# Nanobody design against an Ig-like domain-containing protein from Percomorphaceae

Target: MLKIEAGPKLRPSVSLLPPSSEQVSGGSATLACLLSGYSPQGAVASWEVDGAEVTEGGPEQLRGGEERPLQQQQHLTLNQENWMRGEVYSCKVLHHDHSQVQSVHRSQCGNQRS

Starting nanobody, numbered sequentially along the chain: QVQLQESGGGLVQAGGSLRLSCAASGTTISDYFLGWYRQAPGKERELVAGIRIDGGTKYADSVKSRFTISRDNAKNTVYLQMNSLKPEDTAVYYCAALGSGPNADHYWGQGTQVTVSS

Folding the sequences together gives this model.
Amino acid sequence: MLKIEAGPKLRPSVSLLPPSSEQVSGGSATLACLLSGYSPQGAVASWEVDGAEVTEGGPEQLRGGEERPLQQQQHLTLNQENWMRGEVYSCKVLHHDHSQVQSVHRSQCGNQRS
Amino acid sequence: QVQLQESGGGLVQAGGSLRLSCAASGTTISDYFLGWYRQAPGKERELVAGIRIDGGTKYADSVKSRFTISRDNAKNTVYLQMNSLKPEDTAVYYCAALGSGPNADHYWGQGTQVTVSS
């Protein structure tokens, strides 16, 4: 029998990492949403592109379950064509009653490299 | 205080046209992805049309060739021209300005009802 003890909530630190220009020039793009430093478990991450929810992408993972605080990564992998069609990429994180959003604009992500 | 204010909704016969406007205050729309979204009763909100910072546009398949998004940066206003309206276009239409960064600045209007009668 496993219980999650009630205690002070620690909100996740959320970082959204855009794809590298090197990866994109190689034909694909992976975004990473890193959640860390939260407690208790139950952070849920989801992706939006241009304000619309995306159901494709990497599976949600919890990492460091034996360490406090908890962490997870969620990835969204797109081919280059689909990456170039979107502009605003967002990771939405819900942790109990708290939500937060991190977003990047594709045109502002190292777009000076061809 | 950023506000987005939609106007131009109403009742229209099938085959008719409407033009929605979304006036922004408290920010400059040229720095945002601008979108028109709709939500019919019992359905999820969907992107209908969007215009990127660089001016490129995108449309839902269901409205392609019938709807046109545009913006007027001098008036800080985004528009949706809706032609050849169908009853299935009936919904509340929202405009939004989507930003980036931590706690991304995403702003939504209150919505305007569009009703298309057969």

All structures and effects on binding described here come from prediction, not laboratory measurement.

## Trial 1

D31Q, I53T and G101T changed one residue in each of the binder's CDRs. D31 had no steady contact, I53 rested on target H105, and G101 formed a backbone hydrogen bond with target S103. The takeaway was that predicted binding deteriorated. No reliable pose emerged, so the start remained the working design. A branched threonine may have strained the backbone at 101, though the changes could not be separated.

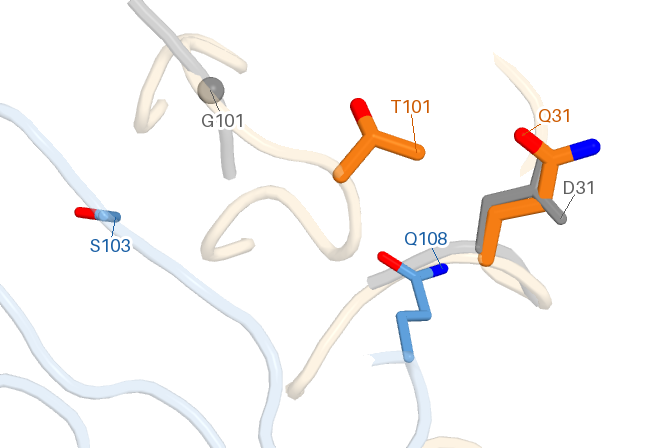
G101T and D31Q overlaid on the earlier pose near target S103 and Q108, with old side chains gray, new ones orange and target residues blue. The close-ups each come from a single predicted structure, whose polar contacts are dashed; the text follows the consensus of the predictions, so the two can differ.

## Trial 2

F33A shortened a CDR1 residue lying against target D50, E87 and V88, while K58E reversed a CDR2 charge paired with D50. Predicted binding was far worse than that of the working design. The variant could not be placed with confidence and was dropped. It probably suffered from losing the ring's packing, from facing D50 with another acid, or both.

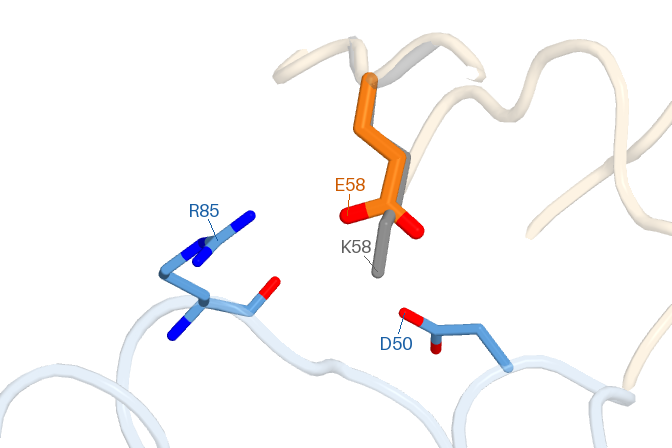
K58E overlaid on the earlier pose beside target D50 and R85.

## Trial 3

R52D, A104S and D105N came next. Binder R52 touched target E87 and lay near the like-charged target R106, A104 bonded backbone to backbone with target V101, and D105 had no lasting contact. Relative to the working design, the variant was predicted to bind far worse. It found no dependable pose and was discarded. An aspartate at 52 may have been repelled by E87.

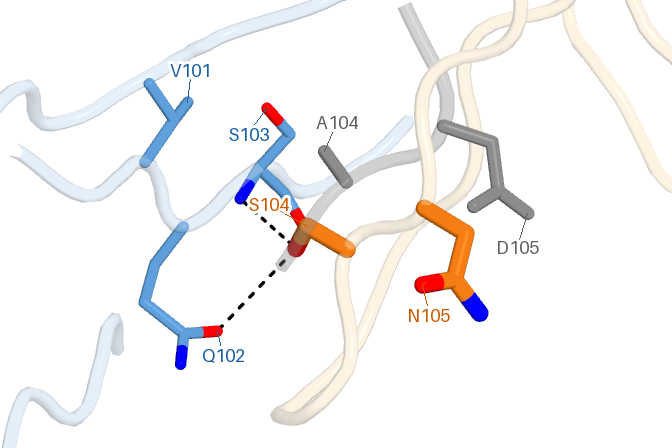
A104S and D105N with target V101, Q102 and S103.

## Trial 4

This trial combined I53L, L98K and P102H. Binder I53 contacted target H105, and P102 grazed target V101 and Q102. L98, in CDR3, sat against target D50 and V88 and hydrogen-bonded to H105 through its backbone. In the prediction, the variant badly underperformed the working design. Its placement was uncertain, and nothing was kept. Despite the nearby acid, a charged lysine may have been a poor partner for nonpolar V88.

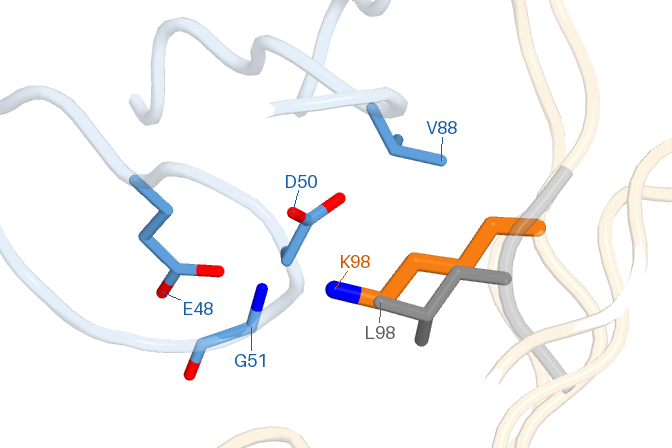
L98K with target E48, D50, G51 and V88.

## Trial 5

G99S and S100D altered neighbors in CDR3. The backbone of G99 hydrogen-bonded to target H105, and S100 lay against target V104 and H105. Here, predicted binding deteriorated sharply. With no credible pose, both changes were dropped. Position 99 may have lacked room for a side chain, or burying an aspartate against V104 may have been costly.

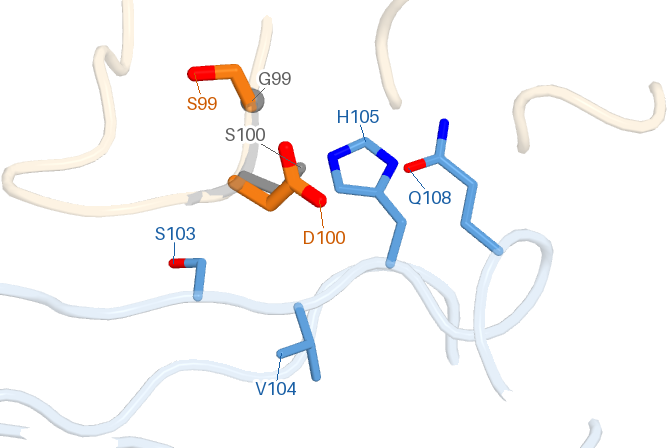
S100D and G99S with target S103, V104, H105 and Q108.

## Trial 6

F33S, L98W and S100R replaced binder residues that touched, respectively, target D50, E87 and V88; D50, V88 and H105; and V104 and H105. Computed binding was far weaker than the working design's. No convincing complex formed, and the variant was set aside. Removing a ring at 33 while adding bulk at 98 and 100 plausibly spoiled the fit.

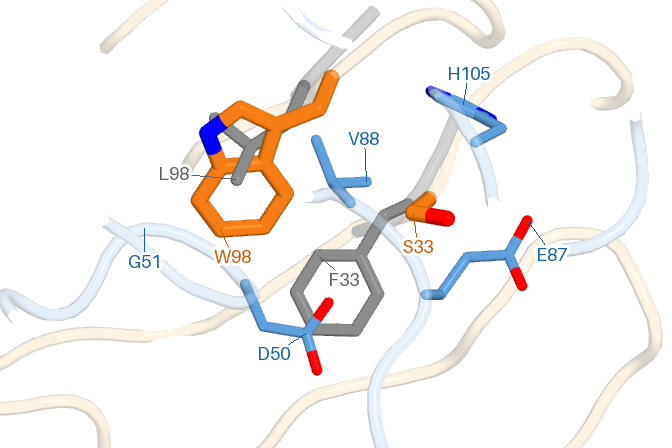
L98W and F33S overlaid on the earlier pose near target D50, E87, V88 and H105.

## Trial 7

F33Y, S100A and G101N revisited the binder's packing on target D50, E87 and V88, its packing on V104 and H105, and its backbone bond to S103, respectively. Relative to the working design, the variant was predicted to bind about the same, and it was not adopted.

Y33 and A100 kept their predecessors' contacts, suggesting that a ring suited 33 and that the hydroxyl at 100 was dispensable. N101 retained the backbone bond and added hydrogen bonds to target Q102 and the S103 backbone. Binder A104 gained contact with Q102 but lost its bond to V101, and G99 lost its bond to H105. The gains and losses may have cancelled.

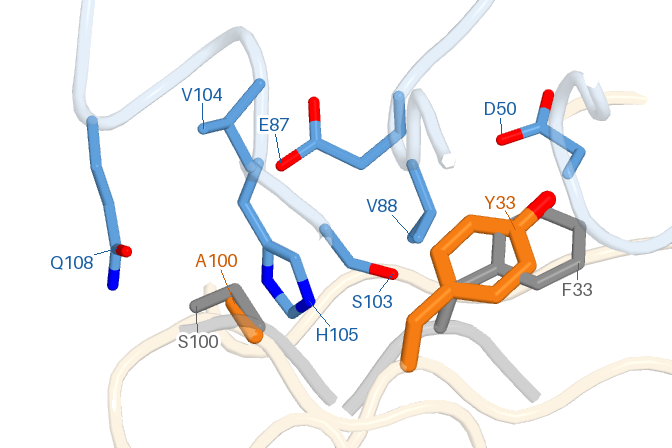
F33Y and S100A with target D50, E87, V88, V104 and H105.

## Trial 8

Y32M, K58L and P102I were made together. Binder Y32 brushed target H105, K58 formed the salt bridge to D50, and P102 lightly touched V101 and Q102. The variant fell far short of the working design in predicted binding. It lacked a trustworthy pose and was rejected. Leucine could not pair with D50, a likely cost, although losing proline may also have loosened CDR3.

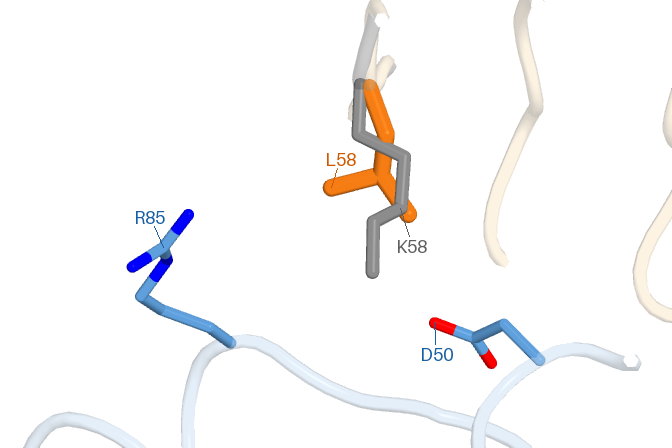
K58L overlaid on the earlier pose beside target D50 and R85.

## Trial 9

K58Y, G99N and S100D changed the binder's salt-bridge partner for target D50, its backbone link to H105, and its contact with V104 and H105. Predicted binding declined steeply. The pose was unresolved, and the working design stood. The lost positive charge was one suspect. S100D had also featured in trial 5, but both times beside a replaced G99, so its own effect remained unknown.

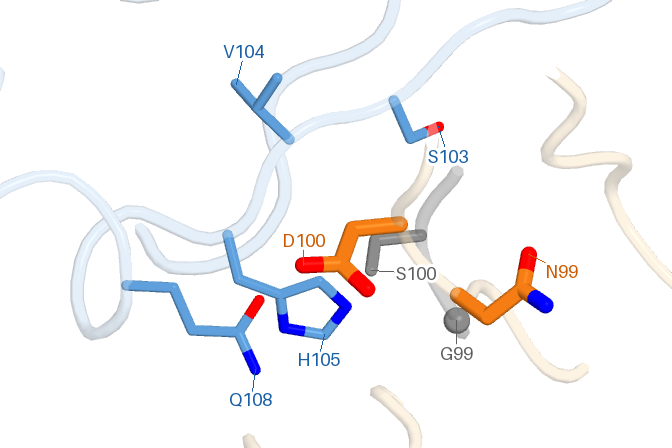
S100D and G99N with target S103, V104, H105 and Q108.

## Trial 10

G99E and G101S added side chains to the CDR3 glycines whose backbones bonded to target H105 and S103. Predicted binding was worse than that of the working design. No firm pose was found, and neither change was kept. Since 101 had accepted asparagine in trial 7, a need for glycine at 99 seemed the likelier explanation.

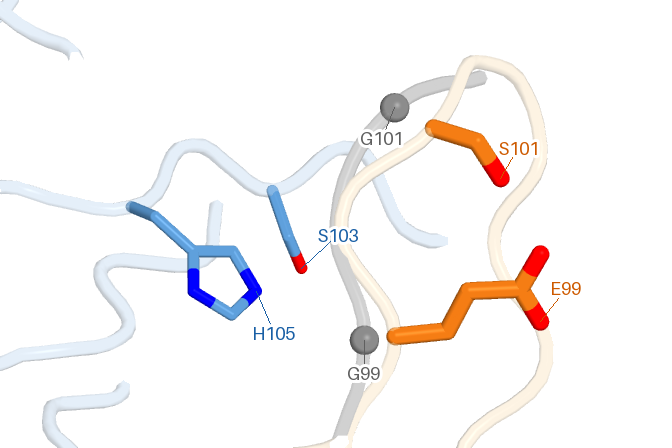
G99E and G101S with target S103 and H105.

## Trial 11

This trial made Y32H, F33K and K58N. Binder Y32 skimmed target H105, F33 covered D50, E87 and V88, and K58 paired with D50. Relative to the working design, the variant was expected to bind far more weakly. It had no reliable placement and was abandoned. A lysine near the target's acids apparently could not make up for losing the ring and the original salt bridge.

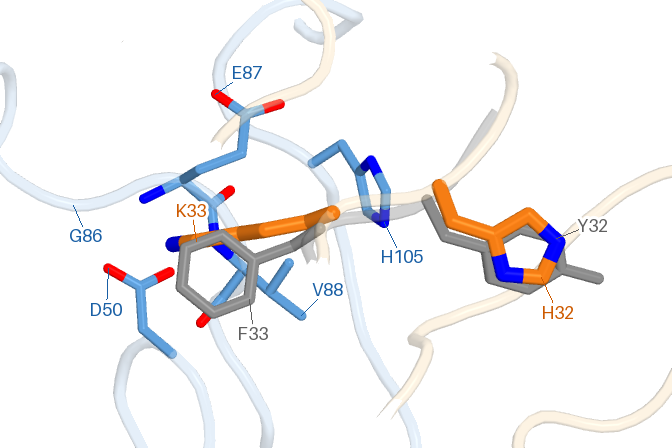
F33K and Y32H overlaid on the earlier pose near target D50, E87, V88 and H105.

## Trial 12

Y32F removed a hydroxyl from a binder residue that just reached target H105, and I53V shortened one that packed against it. The variant outperformed the working design in predicted binding and replaced it.

F32 still only grazed H105, while V53 lightly touched target H105 and Q108. Binder R52 gained contact with target S107, and F33 lost contact with D50. The trimmed side chains may have let the loops settle differently, but the contacts did not clearly explain the gain.

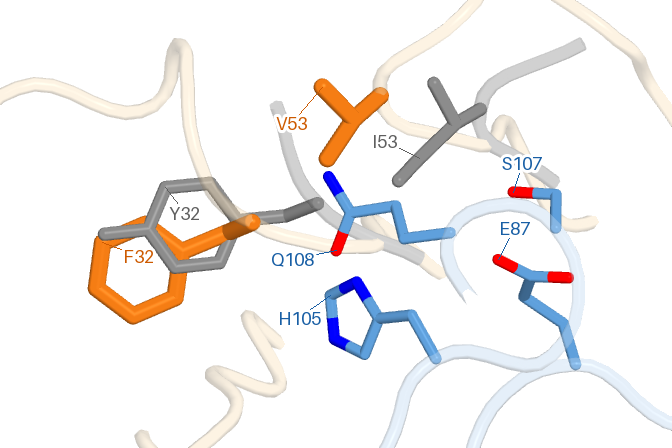
I53V and Y32F with target E87, H105, S107 and Q108.

## Trial 13

R52A, A104S and H106R were added to the new working design. Binder R52 touched target E87 and S107 and sat near target R106. A104 bonded to the backbone of target V101 and lay against S103, while H106 hydrogen-bonded to S103. Predicted binding improved, and this variant became the working design.

A52 kept the E87 contact without the neighboring like charge. S104 rested on target Q102 and hydrogen-bonded to the S103 backbone. Binder R106 formed a salt bridge with target E48 and lay against V101, though it came close to positively charged K92. Binder positions 103 and 104 both lost their backbone bonds to V101. Better charge matching probably helped, but no single change could be credited. A104S had also appeared in trial 3, so that decline may have come from its companions.

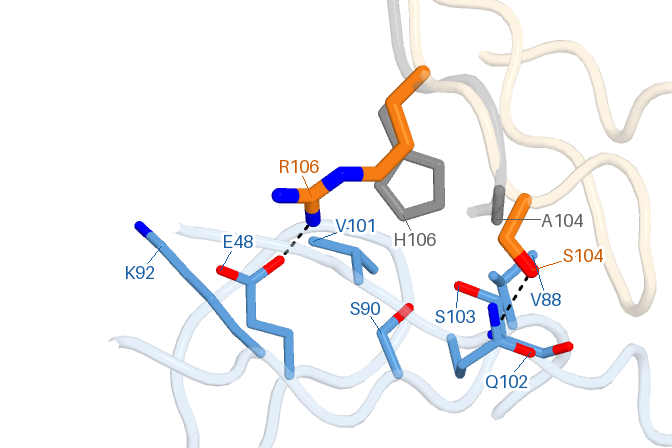
H106R and A104S with target E48, K92, V101, Q102 and S103.

## Trial 14

D54N, K58R and the reversion R106H followed. Binder D54 brushed target S107, K58 paired with D50 and hydrogen-bonded to the R85 backbone, and binder R106 paired with E48. Predicted binding was much poorer than the working design's. No dependable pose remained, and the changes were dropped. Histidine had supported a pose earlier, so the lost E48 bridge was probably not the whole cause. Arginine may have fitted poorly at 58 despite preserving the charge.

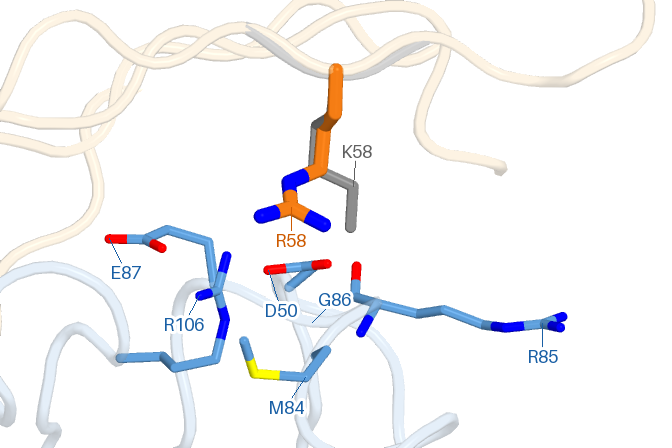
K58R overlaid on the earlier pose near target D50, R85 and E87.

## Trial 15

F33T, D54S and K58F altered the binder's packing on target E87 and V88, its slight contact with S107, and its bonds to D50 and R85, respectively. Relative to the working design, binding was modelled as far worse. The variant could not be positioned reliably and was not retained. Threonine probably covered too little surface, and phenylalanine could reproduce neither of lysine's polar interactions.

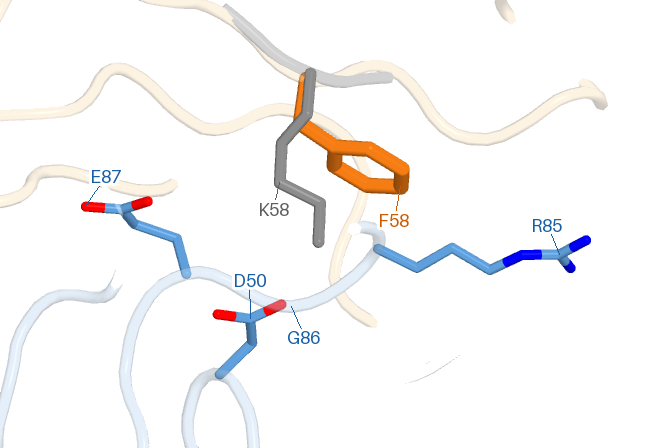
K58F overlaid on the earlier pose near target D50, R85, G86 and E87.

## Trial 16

F32W, F33D and G101Q replaced binder residues that, respectively, grazed target H105, covered E87 and V88, and bonded to the S103 backbone. The variant greatly underperformed the working design in the prediction. It gave no credible pose and was discarded. Exchanging the ring at 33 for an acid near target D50 and E87 was a plausible cause.

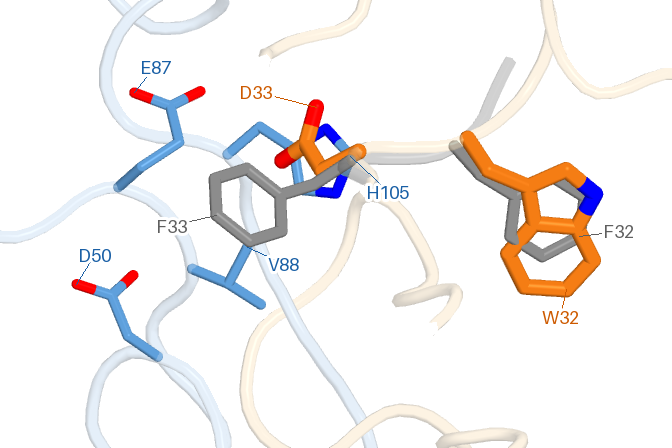
F33D and F32W overlaid on the earlier pose near target D50, E87, V88 and H105.

## The final design and what the predictions favor

The best design came from trial 13 and carried Y32F, R52A, I53V, A104S and H106R. It was predicted to bind far better than the start, with moderate confidence in its interface.

Final sequence: QVQLQESGGGLVQAGGSLRLSCAASGTTISDFFLGWYRQAPGKERELVAGIAVDGGTKYADSVKSRFTISRDNAKNTVYLQMNSLKPEDTAVYYCAALGSGPNSDRYWGQGTQVTVSS

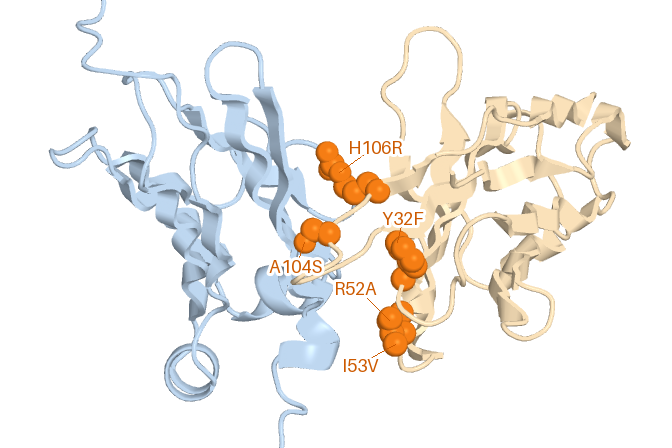
The final complex, with the target pale blue, the binder pale orange and side chains that differ from the start as orange spheres.

The predictions favored a binder that surrounded target D50 and ran CDR3 along the target strand from V101 to H105. Around D50, they favored lysine at binder 58 for the salt bridge, leucine at 98, and an aromatic ring at 33 over neighboring E87 and V88. Framework Y37 and L47 also contacted D50 but were never varied. Along the strand, they favored glycine at 99, small serine or alanine at 100, and glycine or asparagine at 101 for backbone pairing. The gains came with F32 and V53 together, then with A52, S104 and an R106 that reached target E48.

Because changes were always grouped, the cautions are inferences. The predictions argued against replacing K58, G99 or L98, losing the ring at 33, putting charge at 100, and placing acids opposite target D50 or E87.